The target is a GNAT superfamily N-acetyltransferase from Propionibacteriales.

Target sequence: MEMRYVEYEPGTLPAVLKAQVLSFLRIVWPEGFTGGLRYRDWITNPAYEPHHLLYVAGDLVVSHLEIVHLVVTHEGTTYKVSAPTSVLTFPSFRGEGWAGKLVQRAAQRIETSTADLGLICCEPHNQAFYSKNSGWPVIPEAQIVADGSPTSQSVLMRFLSPTAAQHEDTFRRAPLHLDDEL

Starting minibinder: VKWRELTYEQKRAQLRGLLKFDLAIIAKSEGEDYTDAELEEMAERLVDIYGEAFFELFEAVDDGRV

Computed backbone of the complex, before any changes:
């Protein structure tokens, strides 16, 4: 079985791959598909212009990551934020480093982009995995408020632009408000 | 419902239904005019070639390993 790295621009993820990722998430995260959300065709807002990074074997998804793009105002300053999210690997392929390779690729891509800030929000037990593979530090004091509700997620950040670097401390002192949990 | 309690044919049917459901949603959002039979065939093909990976995923969820 030959593994291939592939990328898809926003809106171009082929339906056969998209359905596998969506069905994966419906199985592992059923609470995200309740009520009116039962019929959602994707898990992140298409306005975030998600760029998809995958390892595939033919038409089969091995591992998936998407980079989403947000414009966020934090403590009076507006930032272009790029965030890896929706990271998954089918259990048959876990332990082989596929998701780690996707995180490495995503981090390198973000670090050479025009983004002001790289952001990873993750479950606390995954923070070492993301720190190792992104090279981004955990910011222990950082807090995310998603759609008005504080999250318990761990936060990793890379301050890329001079503006972001000059205002690093504000991300330790005040919560970052997002429209959605990442 | 315990995934391991299903027969092989029940597992295939459940997975085929799930994949067909998501394919149908995606096709509608993209403006594709696939018939129900075409969607069923697409889902069946995915079950035939990737069913084992999804079966293991369902087991992992039941075991709290996901």
């Amino acid at each position: 079985m030959e593994m291939r790295y592939v990328e898809y621009e926003p809106g171009t993820l082929p339906a056969v791959l998209k359905a596998q990722v969506l069905s994966f998430l419906r199985i592992v995260w059923p609470e995200g598909f309740t009520g009116g959300l039962r019929y959602r065709d994707w898990i992140t807002n298409p306005a975030y212009e998600p760029h998809h990074l995958l390892y595939v074997a033919g038409d089969l998804v091995v591992s998936h990551l998407e980079i989403v793009h947000l414009v966020v105002t934090h403590e009076g300053t507006t930032y272009k934020v790029s965030a890896p999210t929706s990271v998954l690997t089918f259990p048959s392929f876990r332990g082989e480093g596929w998701a780690g390779k996707l995180v490495q690729r995503a981090a390198q891509r973000i670090e050479t982009s025009t983004a002001d800030l790289g952001l990873i929000c993750c479950e606390p037990h995954n923070q070492a995995f993301y720190s190792k593979n992104s090279g981004w530090p955990v910011i222990p004091e950082a807090q995310i408020v998603a759609d008005g509700s504080p999250t318990s997620q761990s936060v990793l950040m890379r301050f890329l632009s001079p503006t972001a670097a000059q205002h690093e401390d504000t991300f330790r002192r005040a919560p970052l408000h997002l429209d959605d949990e990442l | 419902v315990k995934w391991r309690e299903l027969t092989y044919e029940q597992k295939r049917a459940q997975l085929r239904g799930l994949l067909k459901f998501d394919l149908a949603i995606i096709a509608k959002s993209e403006g594709e005019d696939y018939t129900d039979a075409e969607l069923e065939e697409m889902a069946e093909r995915l079950v035939d070639i990737y069913g084992e990976a999804f079966f293991e995923l369902f087991e992992a969820v039941d075991d709290g390993r996901v």

Every structure and outcome here is a computed view of the interface, not a laboratory measurement.

## Candidate 1: A53->N and F58->Y

Both substitutions lie in the binder's second helix, where A53 grazes target F90 and S92, and F58 rests against target I27. The pair is predicted to be helpful, and this candidate becomes the current lead.

N53 reaches target F90 and hydrogen-bonds to S92, while Y58 stays on I27. Contacts with target A15, V16 and A19 drop away. The longer, polar side chain at 53 is a plausible source of the gain, but neither substitution is tested alone.

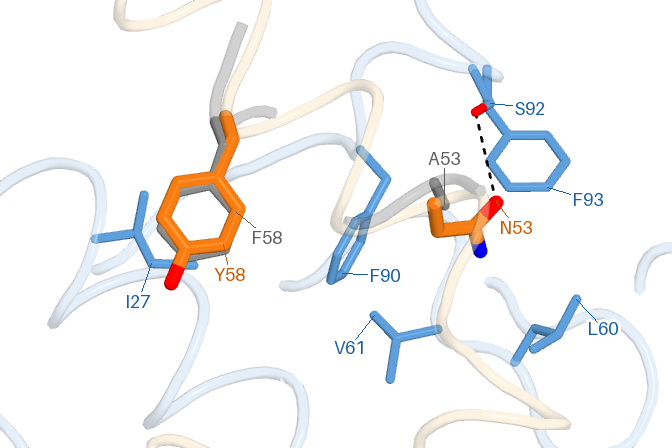
A53->N and F58->Y near target I27, F90 and S92, with old side chains gray, new ones orange and target residues blue. The close-ups each come from a single predicted structure, whose polar contacts are dashed; the description keeps to bonds found in a majority of the models.

## Candidate 2: E41->A

Binder E41, in helix 2, has no lasting contact with the target. Alanine comes out ahead in the prediction and is carried forward.

A41 makes no steady contact either. Elsewhere, the contacts with target A15 and A19 return, and binder E30 forms a salt bridge with target K18. Hydrogen bonds to target S92 and R94 are lost, and binder Y50 leaves target Q20. Alanine's preference for helices may steady the binder, but nothing at the site itself explains the result.

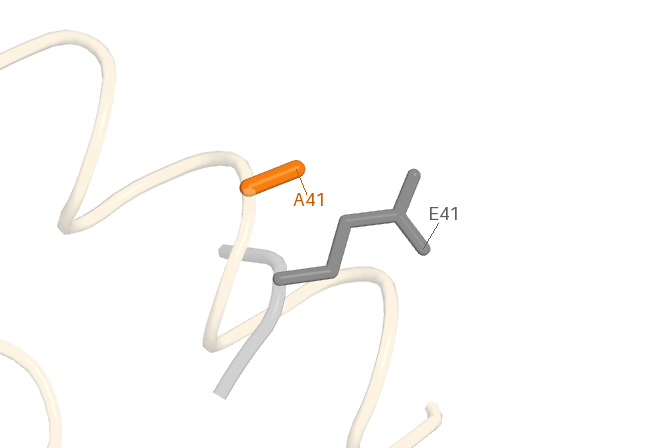
E41->A, with no target residue near enough to be drawn.

## Candidate 3: Y50->S

Y50, in binder helix 2, lies against target L60, V61, F90 and F93 and hydrogen-bonds to the V61 backbone. Serine is favored by the calculation and joins the current lead.

S50 touches only target Q20, but its neighbors adjust. Binder N53 gives up its hydrogen bonds to target S92 and now sits against L60, F90 and F93, bonded to the V61 backbone. Binder I49 gains target D59 and binder F54 gains target F24, while the salt bridge to K18 goes. Removing the ring probably lets the helix settle, with N53 taking over much of the tyrosine's role.

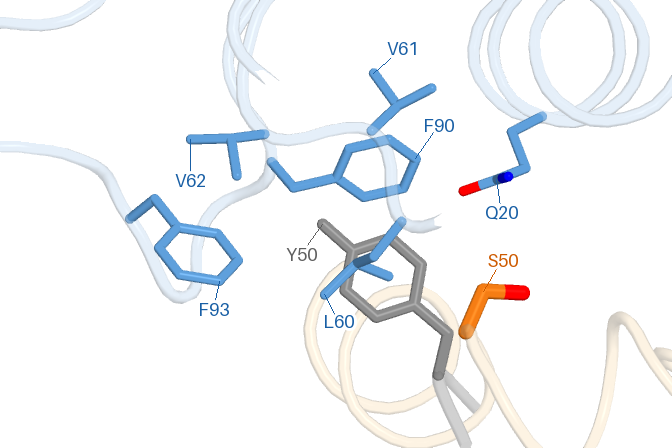
Y50->S among target Q20, L60, V61, F90 and F93.

## Candidate 4: E56->A

In the current lead, E56 of helix 2 only brushes target P91 and S92. Alanine is predicted to be harmless, but brings no gain and is not kept. A56 is just as marginal to that target loop, suggesting that the carboxylate contributes little here.

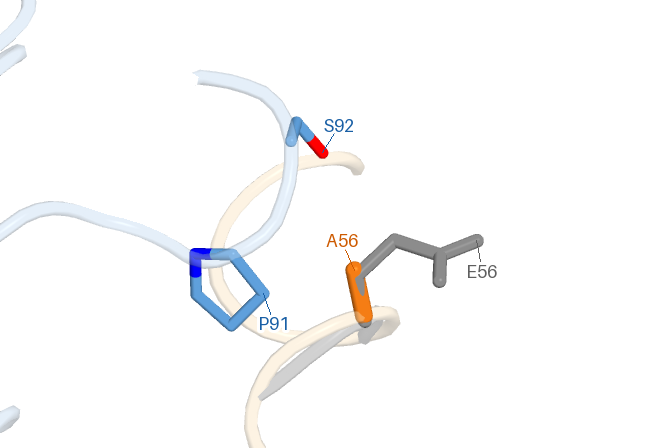
E56->A beside target P91 and S92.

## Candidate 5: L23->F

Binder L23, in helix 1, leans on target A19. Phenylalanine comes out level in the prediction, so leucine stays.

The ring spans target A15 and A19. Binder D22 also fits closer to target S23, while binder L46 loses target Q20. These small shifts may simply offset each other.

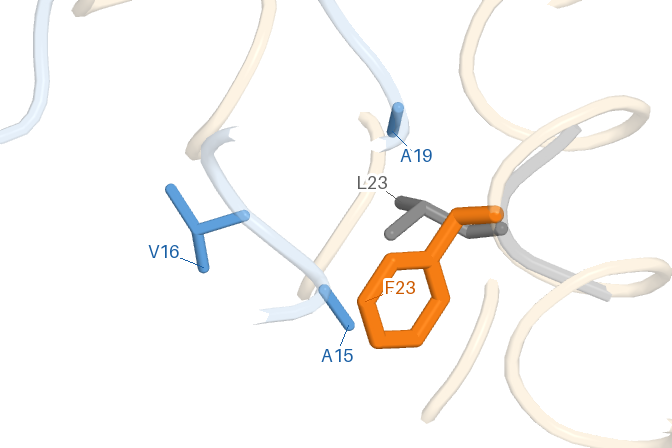
L23->F next to target A15, V16 and A19.

## Candidate 6: N53->M

Binder N53 sits against target L60, F90 and F93 and hydrogen-bonds to the V61 backbone. Methionine is computed to be neutral, and the current lead stands.

M53 keeps the hydrophobic neighbors and adds target S92, but lacks the hydrogen bond. Nonpolar contact with this largely greasy patch may make up the difference.

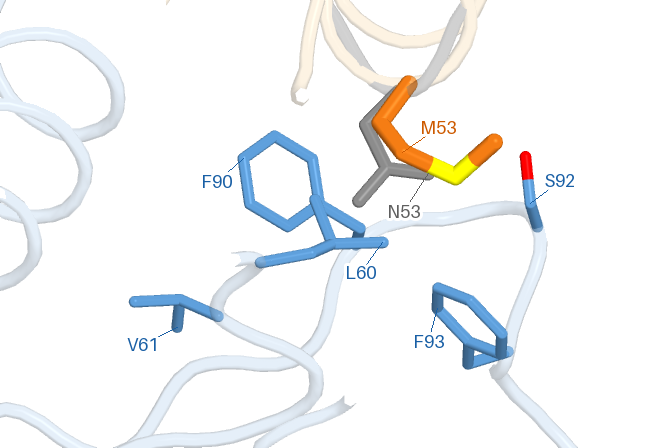
N53->M with target L60, V61, F90, S92 and F93.

## Candidate 7: Q14->R and V66->F

Q14, in binder helix 1, has no regular partner on the target, and V66, in the binder's C-terminal loop, touches target V28. Together the substitutions leave the prediction about where it was, and neither is retained.

R14 finds no partner either, while F66 spreads over target F24, V28, P91 and R94. The wider contact yields no evident benefit, perhaps because a chain end is too mobile to anchor anything.

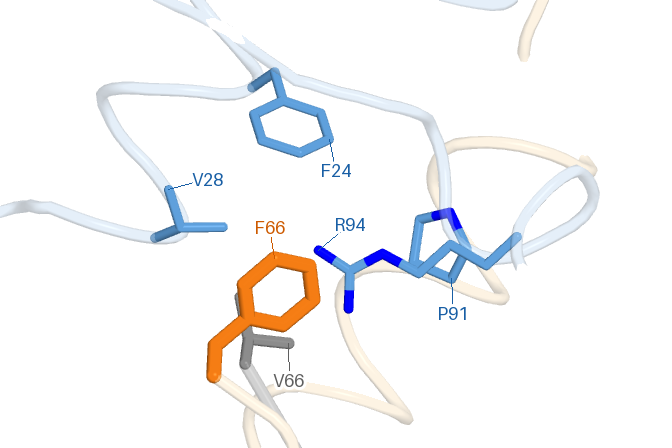
V66->F near target F24, V28, P91 and R94.

## Candidate 8: L19->F

Binder L19, in helix 1, makes only glancing contact with target A19 and S23. The calculation is indifferent to phenylalanine, and the current lead is unchanged.

F19 settles against target S23, but binder L18 loses target R26 and binder I26 loses target A15. The larger side chain seems to redistribute contact along the helix without improving the fit.

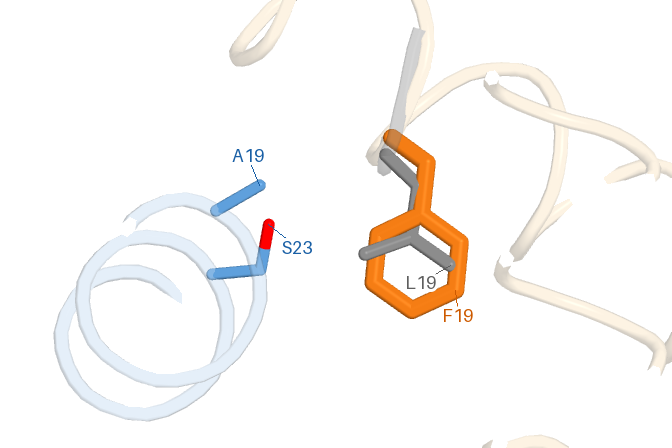
L19->F beside target A19 and S23.

## Candidate 9: F21->L

F21, in binder helix 1, nestles against target R26, R38 and Y39. Leucine is predicted to be harmless, with no advantage that would carry it forward. L21 holds only Y39, so the ring's contacts with the target arginines appear dispensable.

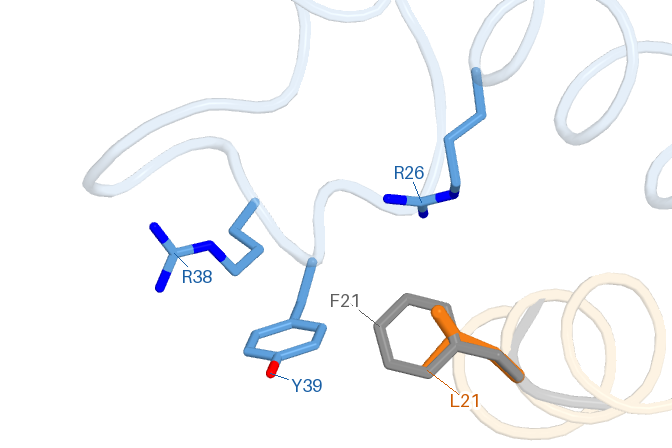
F21->L with target R26, R38 and Y39.

## Candidate 10: R45->G

Binder R45, in helix 2, forms a salt bridge with target D59. Glycine comes out about even in the prediction, and arginine remains.

G45 has no stable target contact, and glycine usually weakens a helix, yet no cost shows. The salt bridge may be worth little, as is common when water competes for both charges.

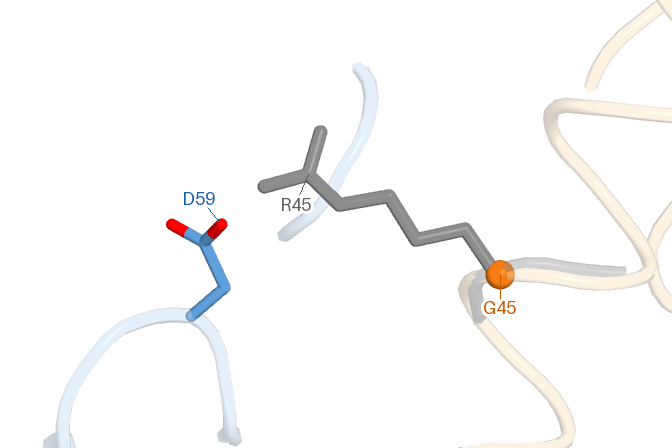
R45->G opposite target D59.

## Candidate 11: I25->V

I25, in binder helix 1, meets Y39 and D41 in a target loop. Valine is computed to make no real difference and is not adopted.

V25 reaches the same residues, although binder I26 slips off target A15. A shorter branched side chain is apparently enough here.

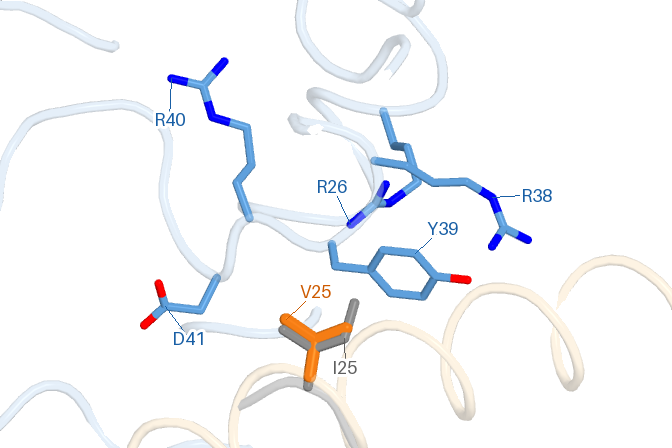
I25->V beside target R26 and the loop from R38 to D41.

## Candidate 12: I49->V

Binder I49, in helix 2, contacts target D59 and L60. Valine is neither favored nor disfavored by the calculation, so isoleucine stays. V49 preserves those contacts, which suggests that the extra methyl group does little.

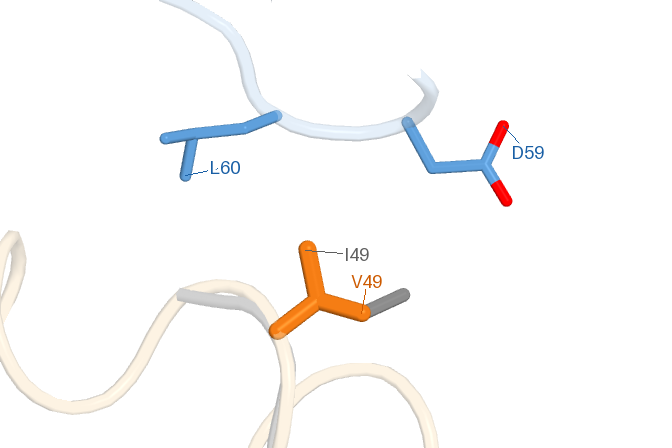
I49->V against target D59 and L60.

## Candidate 13: N53->F

This substitution puts a ring in place of binder N53, which touches target L60, F90 and F93 and bonds to the V61 backbone. The predicted effect is neutral, and the current lead holds.

F53 loses the hydrogen bond, keeps the other neighbors and extends to target M1 and S92. As with methionine, added nonpolar surface may compensate for the missing bond.

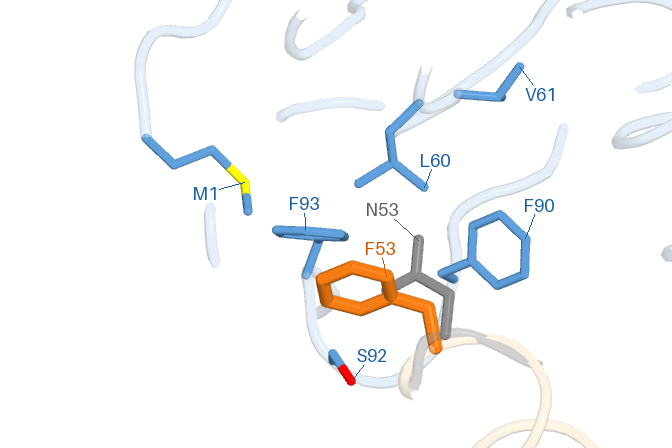
N53->F among target M1, L60, V61, F90, S92 and F93.

## Candidate 14: F21->Y and L46->F

F21 in binder helix 1 lies against target R26, R38 and Y39, and L46 in helix 2 against target V16 and Q20. The pair is predicted to destabilize the complex and is dropped.

Y21 keeps R26 and Y39 and hydrogen-bonds to the R38 backbone, while F46 trades Q20 for A19. Along helix 2, binder I49, N53 and F54 lose target D59, F93 and F24, respectively. That pattern suggests the bulk at 46 displaces the helix, though tyrosine could share the blame.

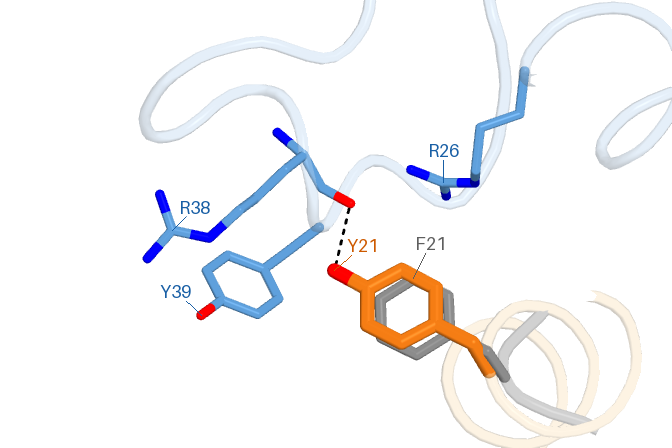
F21->Y near target R26, R38 and Y39.

## Candidate 15: D22->N and S50->F

D22, in binder helix 1, touches target L22, hydrogen-bonds to the side chain and backbone of S23, and forms a salt bridge with R26. Binder S50, in helix 2, touches target Q20. This candidate comes out far behind in the prediction, and neither substitution is kept.

N22 still hydrogen-bonds to target S23 and R26, but the salt bridge and the backbone bond are gone. F50 adds target L60 and binder E56 bonds to target S92, while binder L46 loses target V16 and Q20 and binder I49 loses target D59.

Neutralizing the aspartate probably weakens a tight polar network, and a ring at 50 may crowd helix 2, consistent with serine's earlier advantage over tyrosine. The two effects cannot be separated.

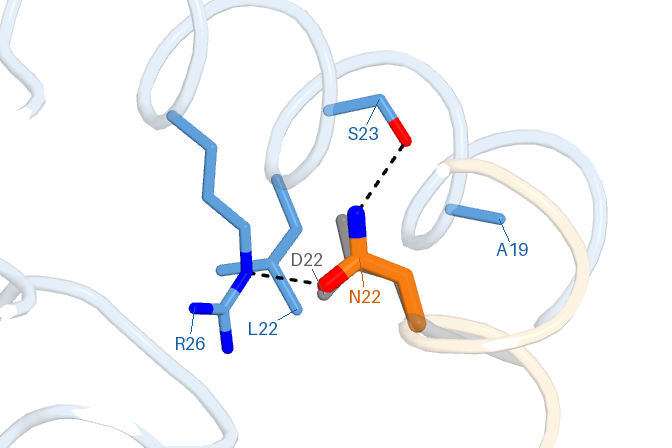
D22->N with target A19, L22, S23 and R26.

## Candidate 16: N53->D

Aspartate brings a negative charge to binder position 53, where asparagine meets target L60, F90 and F93 and the V61 backbone. It is predicted to be harmless but no better, so asparagine stays.

D53 keeps the hydrophobic neighbors and hydrogen-bonds to target S92 instead of V61, while binder E56 moves against target P91. One hydrogen bond may be standing in for the other.

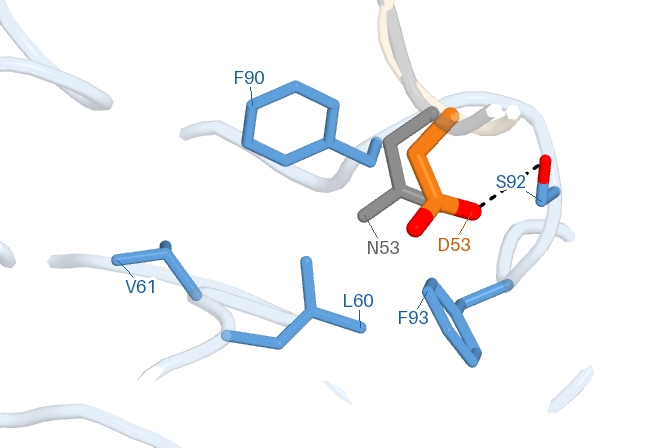
N53->D beside target L60, V61, F90, S92 and F93.

## The overall lead and what the predictions favor

The best design is candidate 3, which carries E41->A, Y50->S, A53->N and F58->Y. It comes out far ahead of the start in the prediction, and its interface is modelled with confidence.

Final sequence: VKWRELTYEQKRAQLRGLLKFDLAIIAKSEGEDYTDAELEAMAERLVDISGENFFELYEAVDDGRV

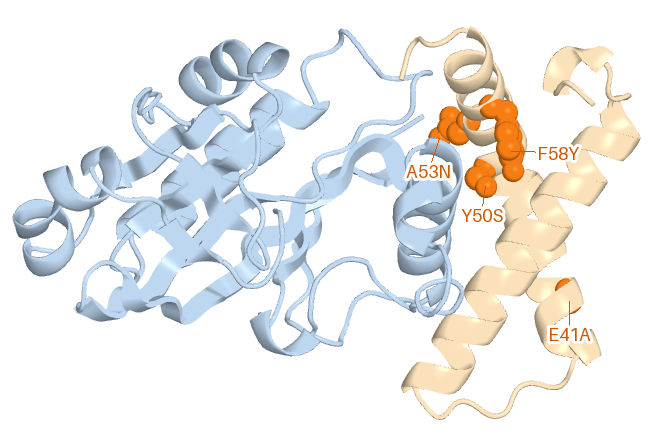
The final complex, with the target pale blue, the binder pale orange and side chains that differ from the start as orange spheres.

The predictions favor two binder helices laid against the target helix that runs from A15 to V28. Binder L18, L23, I26, L46, F54, L57, Y58 and V61 cover it with aliphatic and aromatic side chains, though most are never varied, so their importance is inferred from contacts. Amid them, binder D22 pairs with target S23 and R26, and an acidic side chain is the safer choice there. Binder 21 and 25 meet target Y39 and accept smaller hydrophobic residues, while binder S29 hydrogen-bonds to target D41.

Near the target patch of L60, F90 and F93, the calculation prefers a small serine to tyrosine at binder 50, with position 53 covering the patch. Asparagine, aspartate, methionine and phenylalanine serve about equally at 53. Away from the interface, alanine is favored over glutamate at binder 41.

Extra rings at binder 19, 23 or 66 bring no predicted gain, and the charges at 45 and 56 each appear optional. The combinations to avoid are F21->Y with L46->F and, above all, D22->N with S50->F. Both add bulk to the face of helix 2 that meets the target, and the latter also removes the charge paired with target R26.